# Nanobody substitutions against a HicA family toxin

The starting design was a nanobody (VHH) that lay against its target, an addiction module toxin of the HicA family from Enterobacterales, almost entirely through its CDR3 loop.

Starting design: QLQLVESGGGLVQAGGSLRLSCTASGFGGVMGWFRQGPGKEREFVASIQTSIGLANYADSVKGRFTISRDNAKNTLYLQMNSLKSEDTAVYYCAATRYGPPLLLVGPLAYDYWGKGTRVTVSS

Target: MFLKKLTPLKYDEVIRGLKKMGFEIKPKTGTSHEQWVLKNSKGKWVVTVDKHHAPFSRDLIKSMAKQAGLKDRHFHALCRGDATLEDIGFQIIS

The predicted pose of the binder on its target:
Amino acid sequence: MFLKKLTPLKYDEVIRGLKKMGFEIKPKTGTSHEQWVLKNSKGKWVVTVDKHHAPFSRDLIKSMAKQAGLKDRHFHALCRGDATLEDIGFQIIS
Amino acid sequence: QLQLVESGGGLVQAGGSLRLSCTASGFGGVMGWFRQGPGKEREFVASIQTSIGLANYADSVKGRFTISRDNAKNTLYLQMNSLKSEDTAVYYCAATRYGPPLLLVGPLAYDYWGKGTRVTVSS
């Protein structure tokens, strides 16, 4: 674990973490919630991001981490820039 | 509960072969093999995504090692050919239930670990 505490994340930090994993924003269909989508040979993942709730607290961070398929602290560290994908044991599939 | 038990380690001459087994009483999304040599950090050897059979290998073992899974026996295998003294290590089986949309190449990506089986390659 890289941090003892899941400190709040800014909207831009979450988006940078998702982009580092290869997520792309889906065009909106009239709702305020953003859907970030990653589809590859392993399947399809969707992370829901509500910009209105930023800075995101612990429960929202845990929810987004689960949707992204990462452990809470790995997702948090990736978003903050405290860790690279390699630091947490992963590489991009391309 | 997921339980991982390795077997098949032993002493073998350089150039020889061994097959490691890992019995998984549960199931995993991604399974893999890691190894730890004397005074070294645990390093990635190979992984397999169980649902699609997608395998990934460390460069140091490509072409010599083959990861495979027997779903009927709930057993993960590592076939090690053309063994070198540098392959001497304790080999660990690892697993996670859910594979994120990434390659799992580091130990922090895995949730469950076996106790290890020793492989010694003599020159």
């Amino acid at each position: 674990m890289f941090l003892k505490k899941l400190t709040p994340l800014k909207y831009d930090e979450v988006i940078r973490g998702l982009k580092k994993m290869g997520f792309e924003i889906k065009p909106k269909t009239g709702t305020s919630h953003e859907q970030w989508v990653l589809k590859n040979s392993k399947g399809k993942w969707v992370v829901t991001v509500d910009k209105h709730h930023a800075p995101f607290s612990r429960d929202l961070i845990k929810s987004m981490a689960k949707q992204a398929g990462l452990k809470d602290r790995h997702f948090h560290a990736l978003c903050r820039g405290d860790a690279t994908l390699e630091d947490i044991g992963f590489q991009i599939i391309s | 509960q997921l339980q991982l038990v390795e077997s098949g380690g032993g002493l073998v001459q350089a150039g020889g072969s061994l097959r490691l087994s890992c019995t998984a009483s549960g199931f995993g999304g991604v399974m893999g093999w890691f190894r730890q040599g004397p005074g070294k950090e645990r390093e990635f050897v190979a992984s397999i995504q169980t649902s699609i059979g997608l395998a990934n290998y460390a460069d140091s073992v490509k072409g010599r090692f083959t990861i495979s899974r027997d779903n009927a026996k709930n057993t993960l295998y590592l076939q090690m050919n053309s063994l070198k003294s540098e392959d001497t290590a304790v080999y660990y089986c690892a697993a996670t239930r859910y594979g994120p949309p990434l390659l799992l190449v580091g130990p922090l990506a895995y949730d469950y670990w076996g106790k290890g089986t020793r492989v010694t390659v003599s020159s």

Residues are numbered sequentially along each chain, without an antibody scheme. All structures and binding outcomes were computed, and none was tested by experiment.

Binder P100, P101 and L102 rested among target L38, W45, L70, L85, F90 and I92. The backbone of binder L103, V105 and G106 hydrogen-bonded to that of target Q91 and G89, and binder D111 formed a salt bridge with target K71. Each step made one substitution in the reference, the best design up to that point.

## Step 1: L108→I

Binder L108 lay against target F2 and I88, with a backbone hydrogen bond to K71. Isoleucine was predicted to be strongly deleterious. The variant could not be placed reliably, which suggested that branching next to the backbone fitted poorly here, even at equal size.

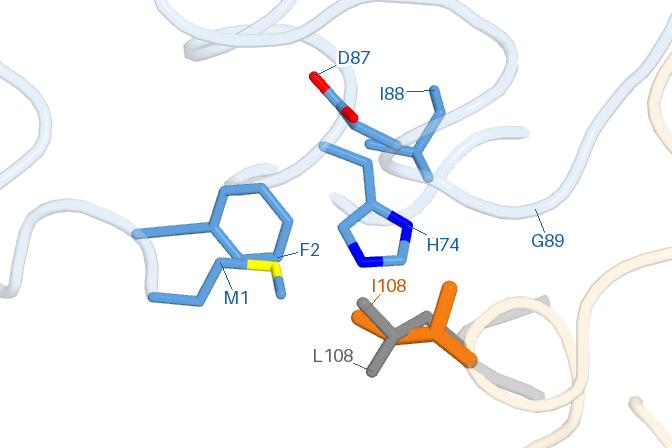
L108→I near target F2, H74 and I88, with the old side chain gray, the new one orange and target residues blue. Only one of the repeated predictions is pictured each time, with dashes for its possible hydrogen bonds; the text follows the consensus of the predictions, so the two can differ.

## Step 2: Y110→N

Binder Y110 only grazed target K71. With asparagine there, the design was far less likely to bind, by the model, and its position became uncertain. So slight a contact did not explain this; the ring may have supported the loop itself.

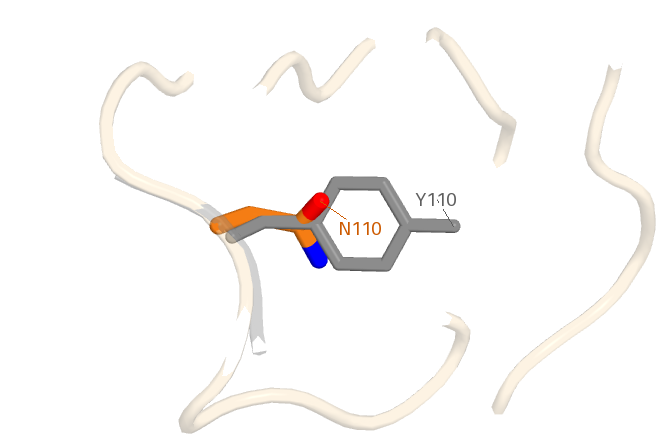
Y110→N laid onto the earlier design's pose, with no target residue close enough to draw.

## Step 3: A109→L

Binder A109 sat against target G89 and F90. Leucine was expected to reduce affinity sharply. No dependable complex emerged, perhaps because a space suited to a methyl group could not take a longer side chain.

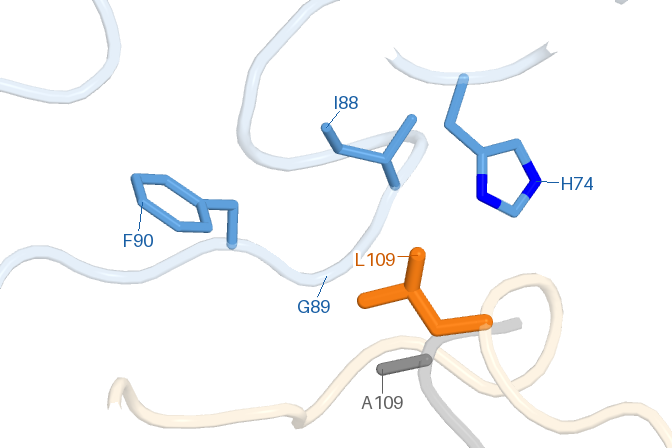
A109→L beside target I88, G89 and F90.

## Step 4: P100→Q

Binder P100 contacted target G69, L70 and F90, and its backbone hydrogen-bonded to K42. Glutamine was predicted to weaken binding greatly, leaving no trustworthy pose. Proline restricts the backbone and probably held this part of the loop in shape.

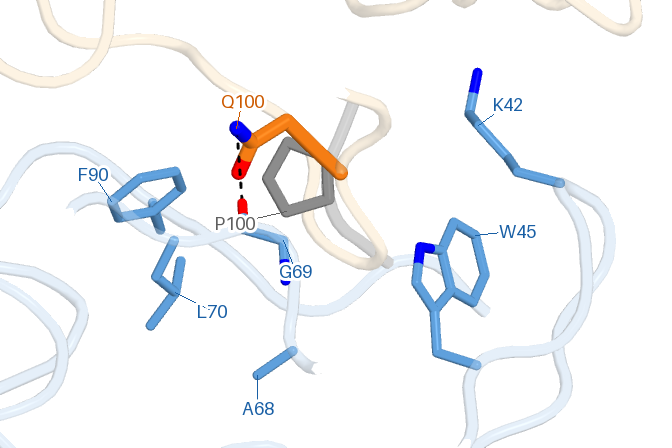
P100→Q among target K42, G69, L70 and F90.

## Step 5: I52→N

Binder I52, in CDR2, made only glancing contact with target S41. Asparagine was predicted to be beneficial, and this variant replaced the starting design as the reference. N52 was just as peripheral, but binder L54 now met target S41 and K42, and binder A109 gained a backbone hydrogen bond with target I88. A polar residue may have suited this edge better and let the loops settle.

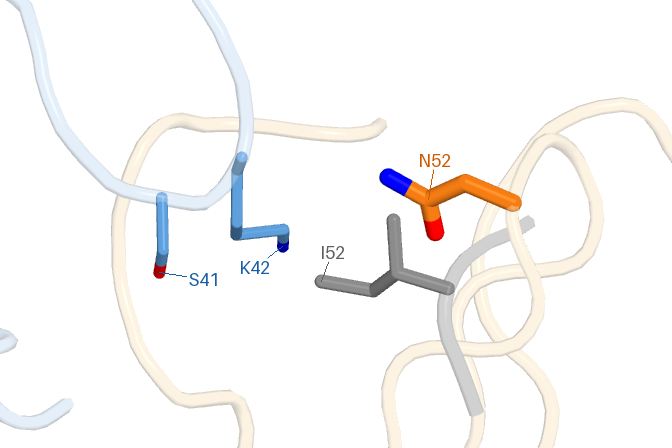
I52→N near target S41 and K42.

## Step 6: Q49→V

In the reference, binder Q49 leaned on target K42 and hydrogen-bonded to it. The substitution to valine was expected to enhance affinity and was carried forward. V49 lost the bond and scarcely reached the lysine, so the contacts did not account for the gain. The shorter side chain possibly left target K42 more room.

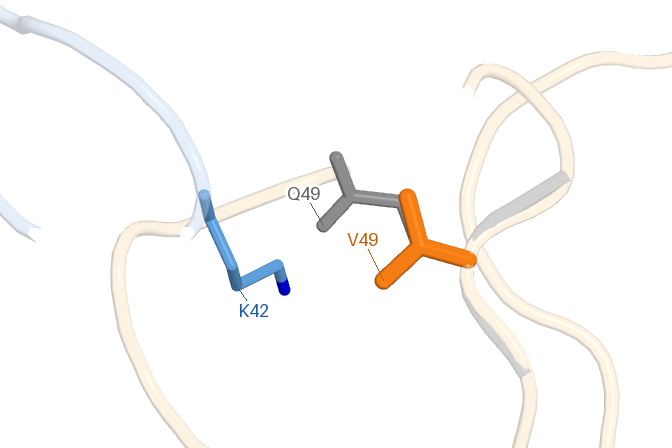
Q49→V beside target K42.

## Step 7: G99→N

Binder G99 made a backbone hydrogen bond to target W45. Asparagine was predicted to strengthen binding and joined V49 and N52 in the reference. It kept that bond and added one to target K42. This was the likely source of the gain, since an amide oxygen is a good acceptor for lysine.

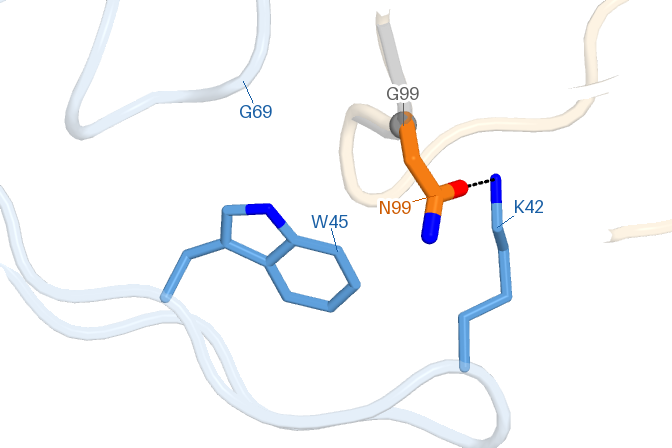
G99→N with target K42, W45 and G69.

## Step 8: V105→I

Binder V105 paired its backbone with target G89 and touched Q91. Isoleucine was predicted to be neutral, so valine stayed. Both contacts persisted, and the extra carbon apparently found nothing new to cover.

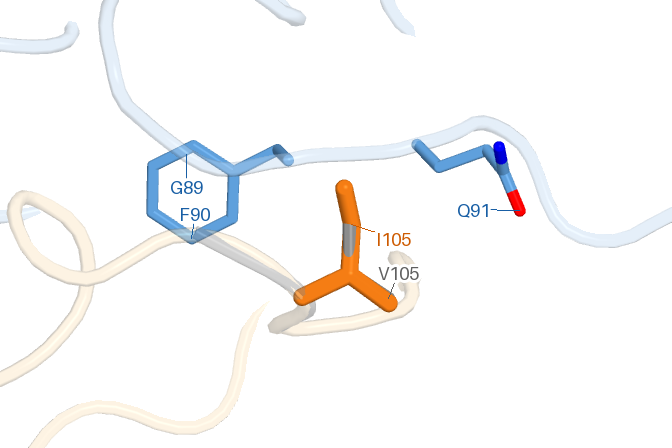
V105→I alongside target G89, F90 and Q91.

## Step 9: L104→Y

Binder L104 rested on target F90. Tyrosine made the design much less likely to bind, by the model. It still met F90, and binder L102 and V105 gained contacts with target M21 and F90, respectively. However, binder L108 lost the backbone hydrogen bond that it made to target H74 in the reference. The larger ring may have displaced the loop.

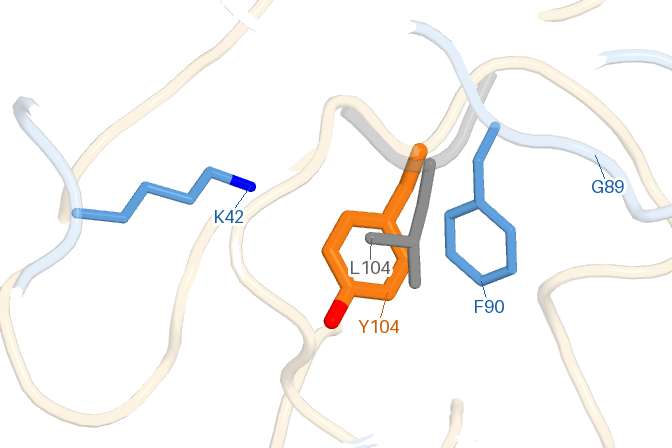
L104→Y near target K42, G89 and F90.

## Step 10: G106→N

Binder G106 shared a backbone hydrogen bond with target G89. A large loss of affinity was expected with asparagine. N106 touched G89, but neither it nor binder V105 kept a backbone bond to that residue, and binder L108 lost its contacts with target H74 and I88. A side chain here probably pried the backbones apart.

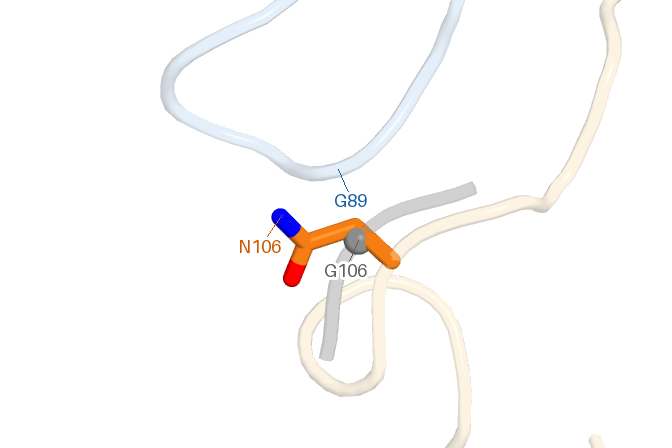
G106→N next to target G89.

## Step 11: G106→S

The smaller serine then replaced the same binder glycine, the backbone partner of target G89. It too was predicted to be strongly deleterious. S106 kept the bond and pressed against G89, yet binder L108 and A109 lost their backbone bonds to target H74 and I88. The loop seemed to need glycine's small size or conformational freedom.

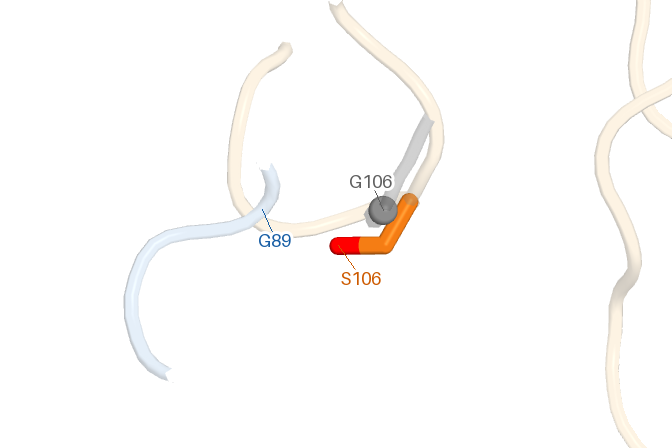
G106→S next to target G89.

## Step 12: Y98→D

Binder Y98 lay across target G69, L70 and K71. Aspartate was predicted to weaken binding. It formed a salt bridge with K71, but the ring's packing disappeared, as did the contacts of binder L54 with target K42, binder N99 with target W45, and binder P100 with target G69. The charge pair and a new contact between binder V105 and target F90 apparently could not repay those losses.

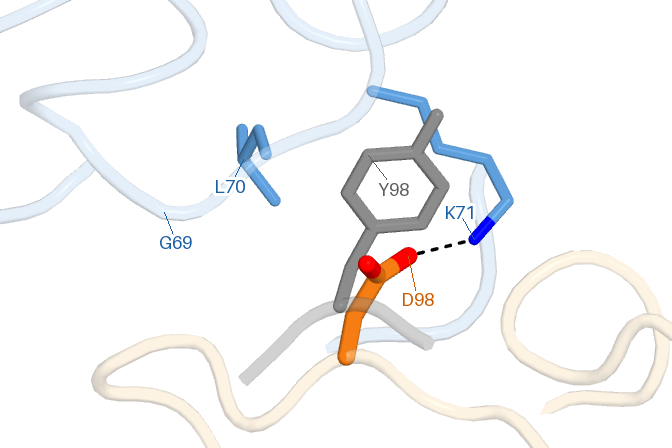
Y98→D facing target G69, L70 and K71.

## Step 13: N99→W

Binder N99 hydrogen-bonded to target K42 and, through its backbone, to W45. Tryptophan was expected to reduce affinity. It retained the W45 bond and added a backbone bond with target G69, but gave up the one to K42. Glycine had also lacked that bond, which supported the idea that it was asparagine's advantage.

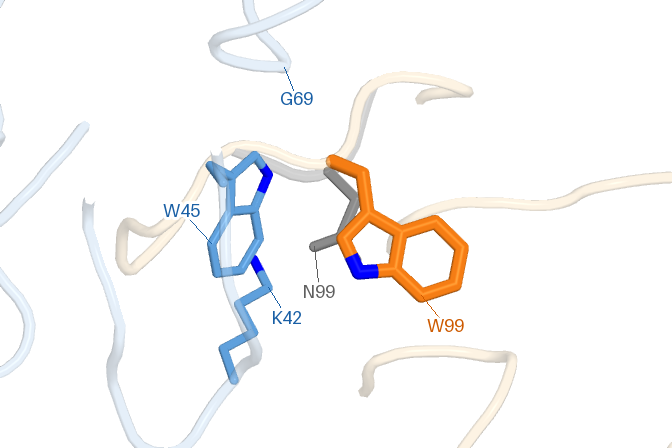
N99→W with target K42, W45 and G69.

## Step 14: P101→F

Binder P101 nestled among target M21, F23, L38 and W45, with a backbone hydrogen bond to N40. By the model, the phenylalanine variant was far less likely to bind. Its ring kept L38 and W45 but traded M21 and F23 for target K42, G43 and K44, while binder N99 lost its bond to target W45. The ring was probably too large to sit where proline had.

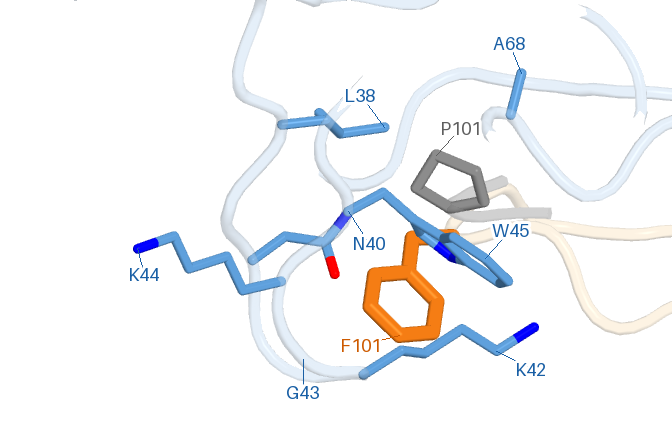
P101→F among target L38, N40, K42, K44 and W45.

## Step 15: P100→I

Binder P100 still touched target G69, L70 and F90 and hydrogen-bonded to K42. Isoleucine was predicted to weaken binding markedly. Only its F90 contact and K42 bond survived, and binder Y98 also came away from target G69 and L70. Since neither a polar nor a hydrophobic replacement served, proline's shape was the likely requirement.

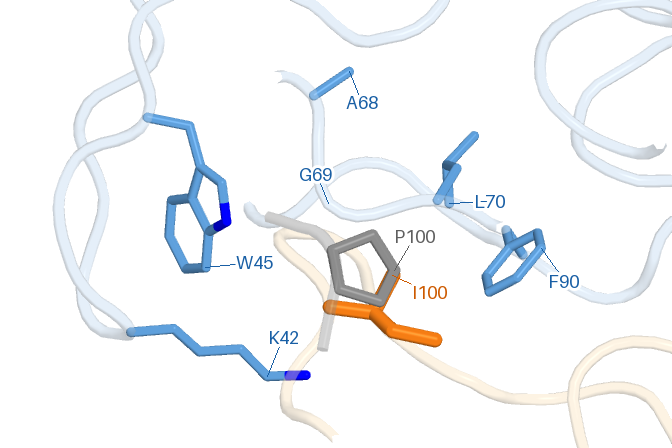
P100→I among target K42, G69, L70 and F90.

## Step 16: P101→H

Histidine replaced binder P101 in the hydrophobic pocket of target M21, F23, L38 and W45. The substitution was predicted to be highly deleterious. H101 kept those contacts and added hydrogen bonds to the backbone of target M21 and A68, but binder Y98 and P100 lost target G69, and binder V105 lost target Q91. As with phenylalanine, a larger ring without proline's constraint may have distorted the surrounding loop.

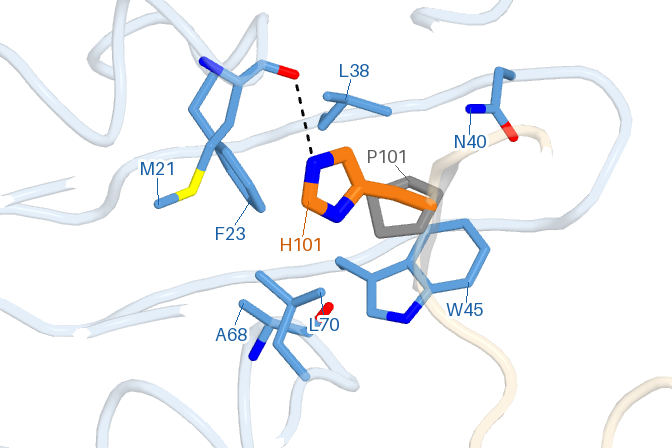
P101→H among target M21, F23, L38, W45 and A68.

## Step 17: L54→F

Binder L54 touched target K42. Phenylalanine was expected to leave affinity about the same and was not kept. It reached target S41 as well, and binder N52 and N99 gained hydrogen bonds to the backbone of target K42 and G69, respectively. This edge position seemed to tolerate bulk without profiting from it.

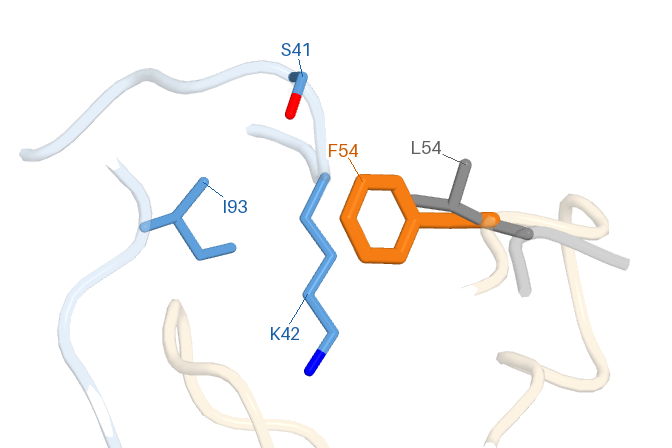
L54→F near target S41, K42 and I93.

## Step 18: Y98→E

Glutamate took the place of binder Y98, whose ring covered target G69, L70 and K71. It was predicted to be deleterious. E98 both lay along K71 and formed a salt bridge with it, but reached neither G69 nor L70. Both acidic substitutions thus suggested that broad packing mattered more here than charge.

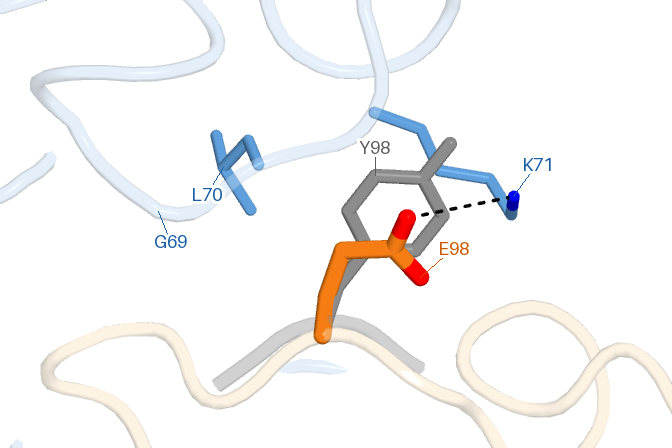
Y98→E facing target G69, L70 and K71.

## The design with Q49→V, I52→N and G99→N

The best design overall was the reference established in step 7. With these three substitutions, it was far more likely to bind than the starting design, by the model, and its interface was predicted with confidence.

Final design: QLQLVESGGGLVQAGGSLRLSCTASGFGGVMGWFRQGPGKEREFVASIVTSNGLANYADSVKGRFTISRDNAKNTLYLQMNSLKSEDTAVYYCAATRYNPPLLLVGPLAYDYWGKGTRVTVSS

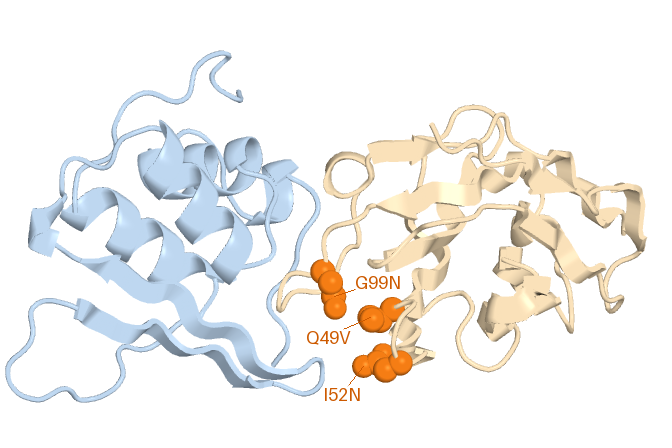
The final complex, with the target pale blue, the binder pale orange and the side chains from Q49→V, I52→N and G99→N as orange spheres.

## What the predictions favored

The predictions favored a closely fitted, mostly hydrophobic CDR3. Its core was proline at binder positions 100 and 101, the first against target G69, L70 and F90, the second in the pocket of target M21, F23, L38 and W45. Beside them, tyrosine was preferred at binder position 98 and asparagine at 99, where it could hydrogen-bond to target K42.

The rest of the loop followed target I88 to I93 through backbone hydrogen bonds and aliphatic packing. In the binder, this stretch did best with leucine at 104 and 108, glycine at 106, alanine at 109 and tyrosine at 110, while 105 accepted valine or isoleucine. Binder L102, L103 and D111 also made contacts but were never varied. At the binder's edge, valine was favored at 49 and asparagine at 52, and 54 took leucine or phenylalanine.

The predictions argued against replacing either proline, adding bulk at binder positions 99, 104, 106 or 109, or exchanging binder Y98 for an acid. New hydrogen bonds and salt bridges did not compensate when the loop lost its existing fit.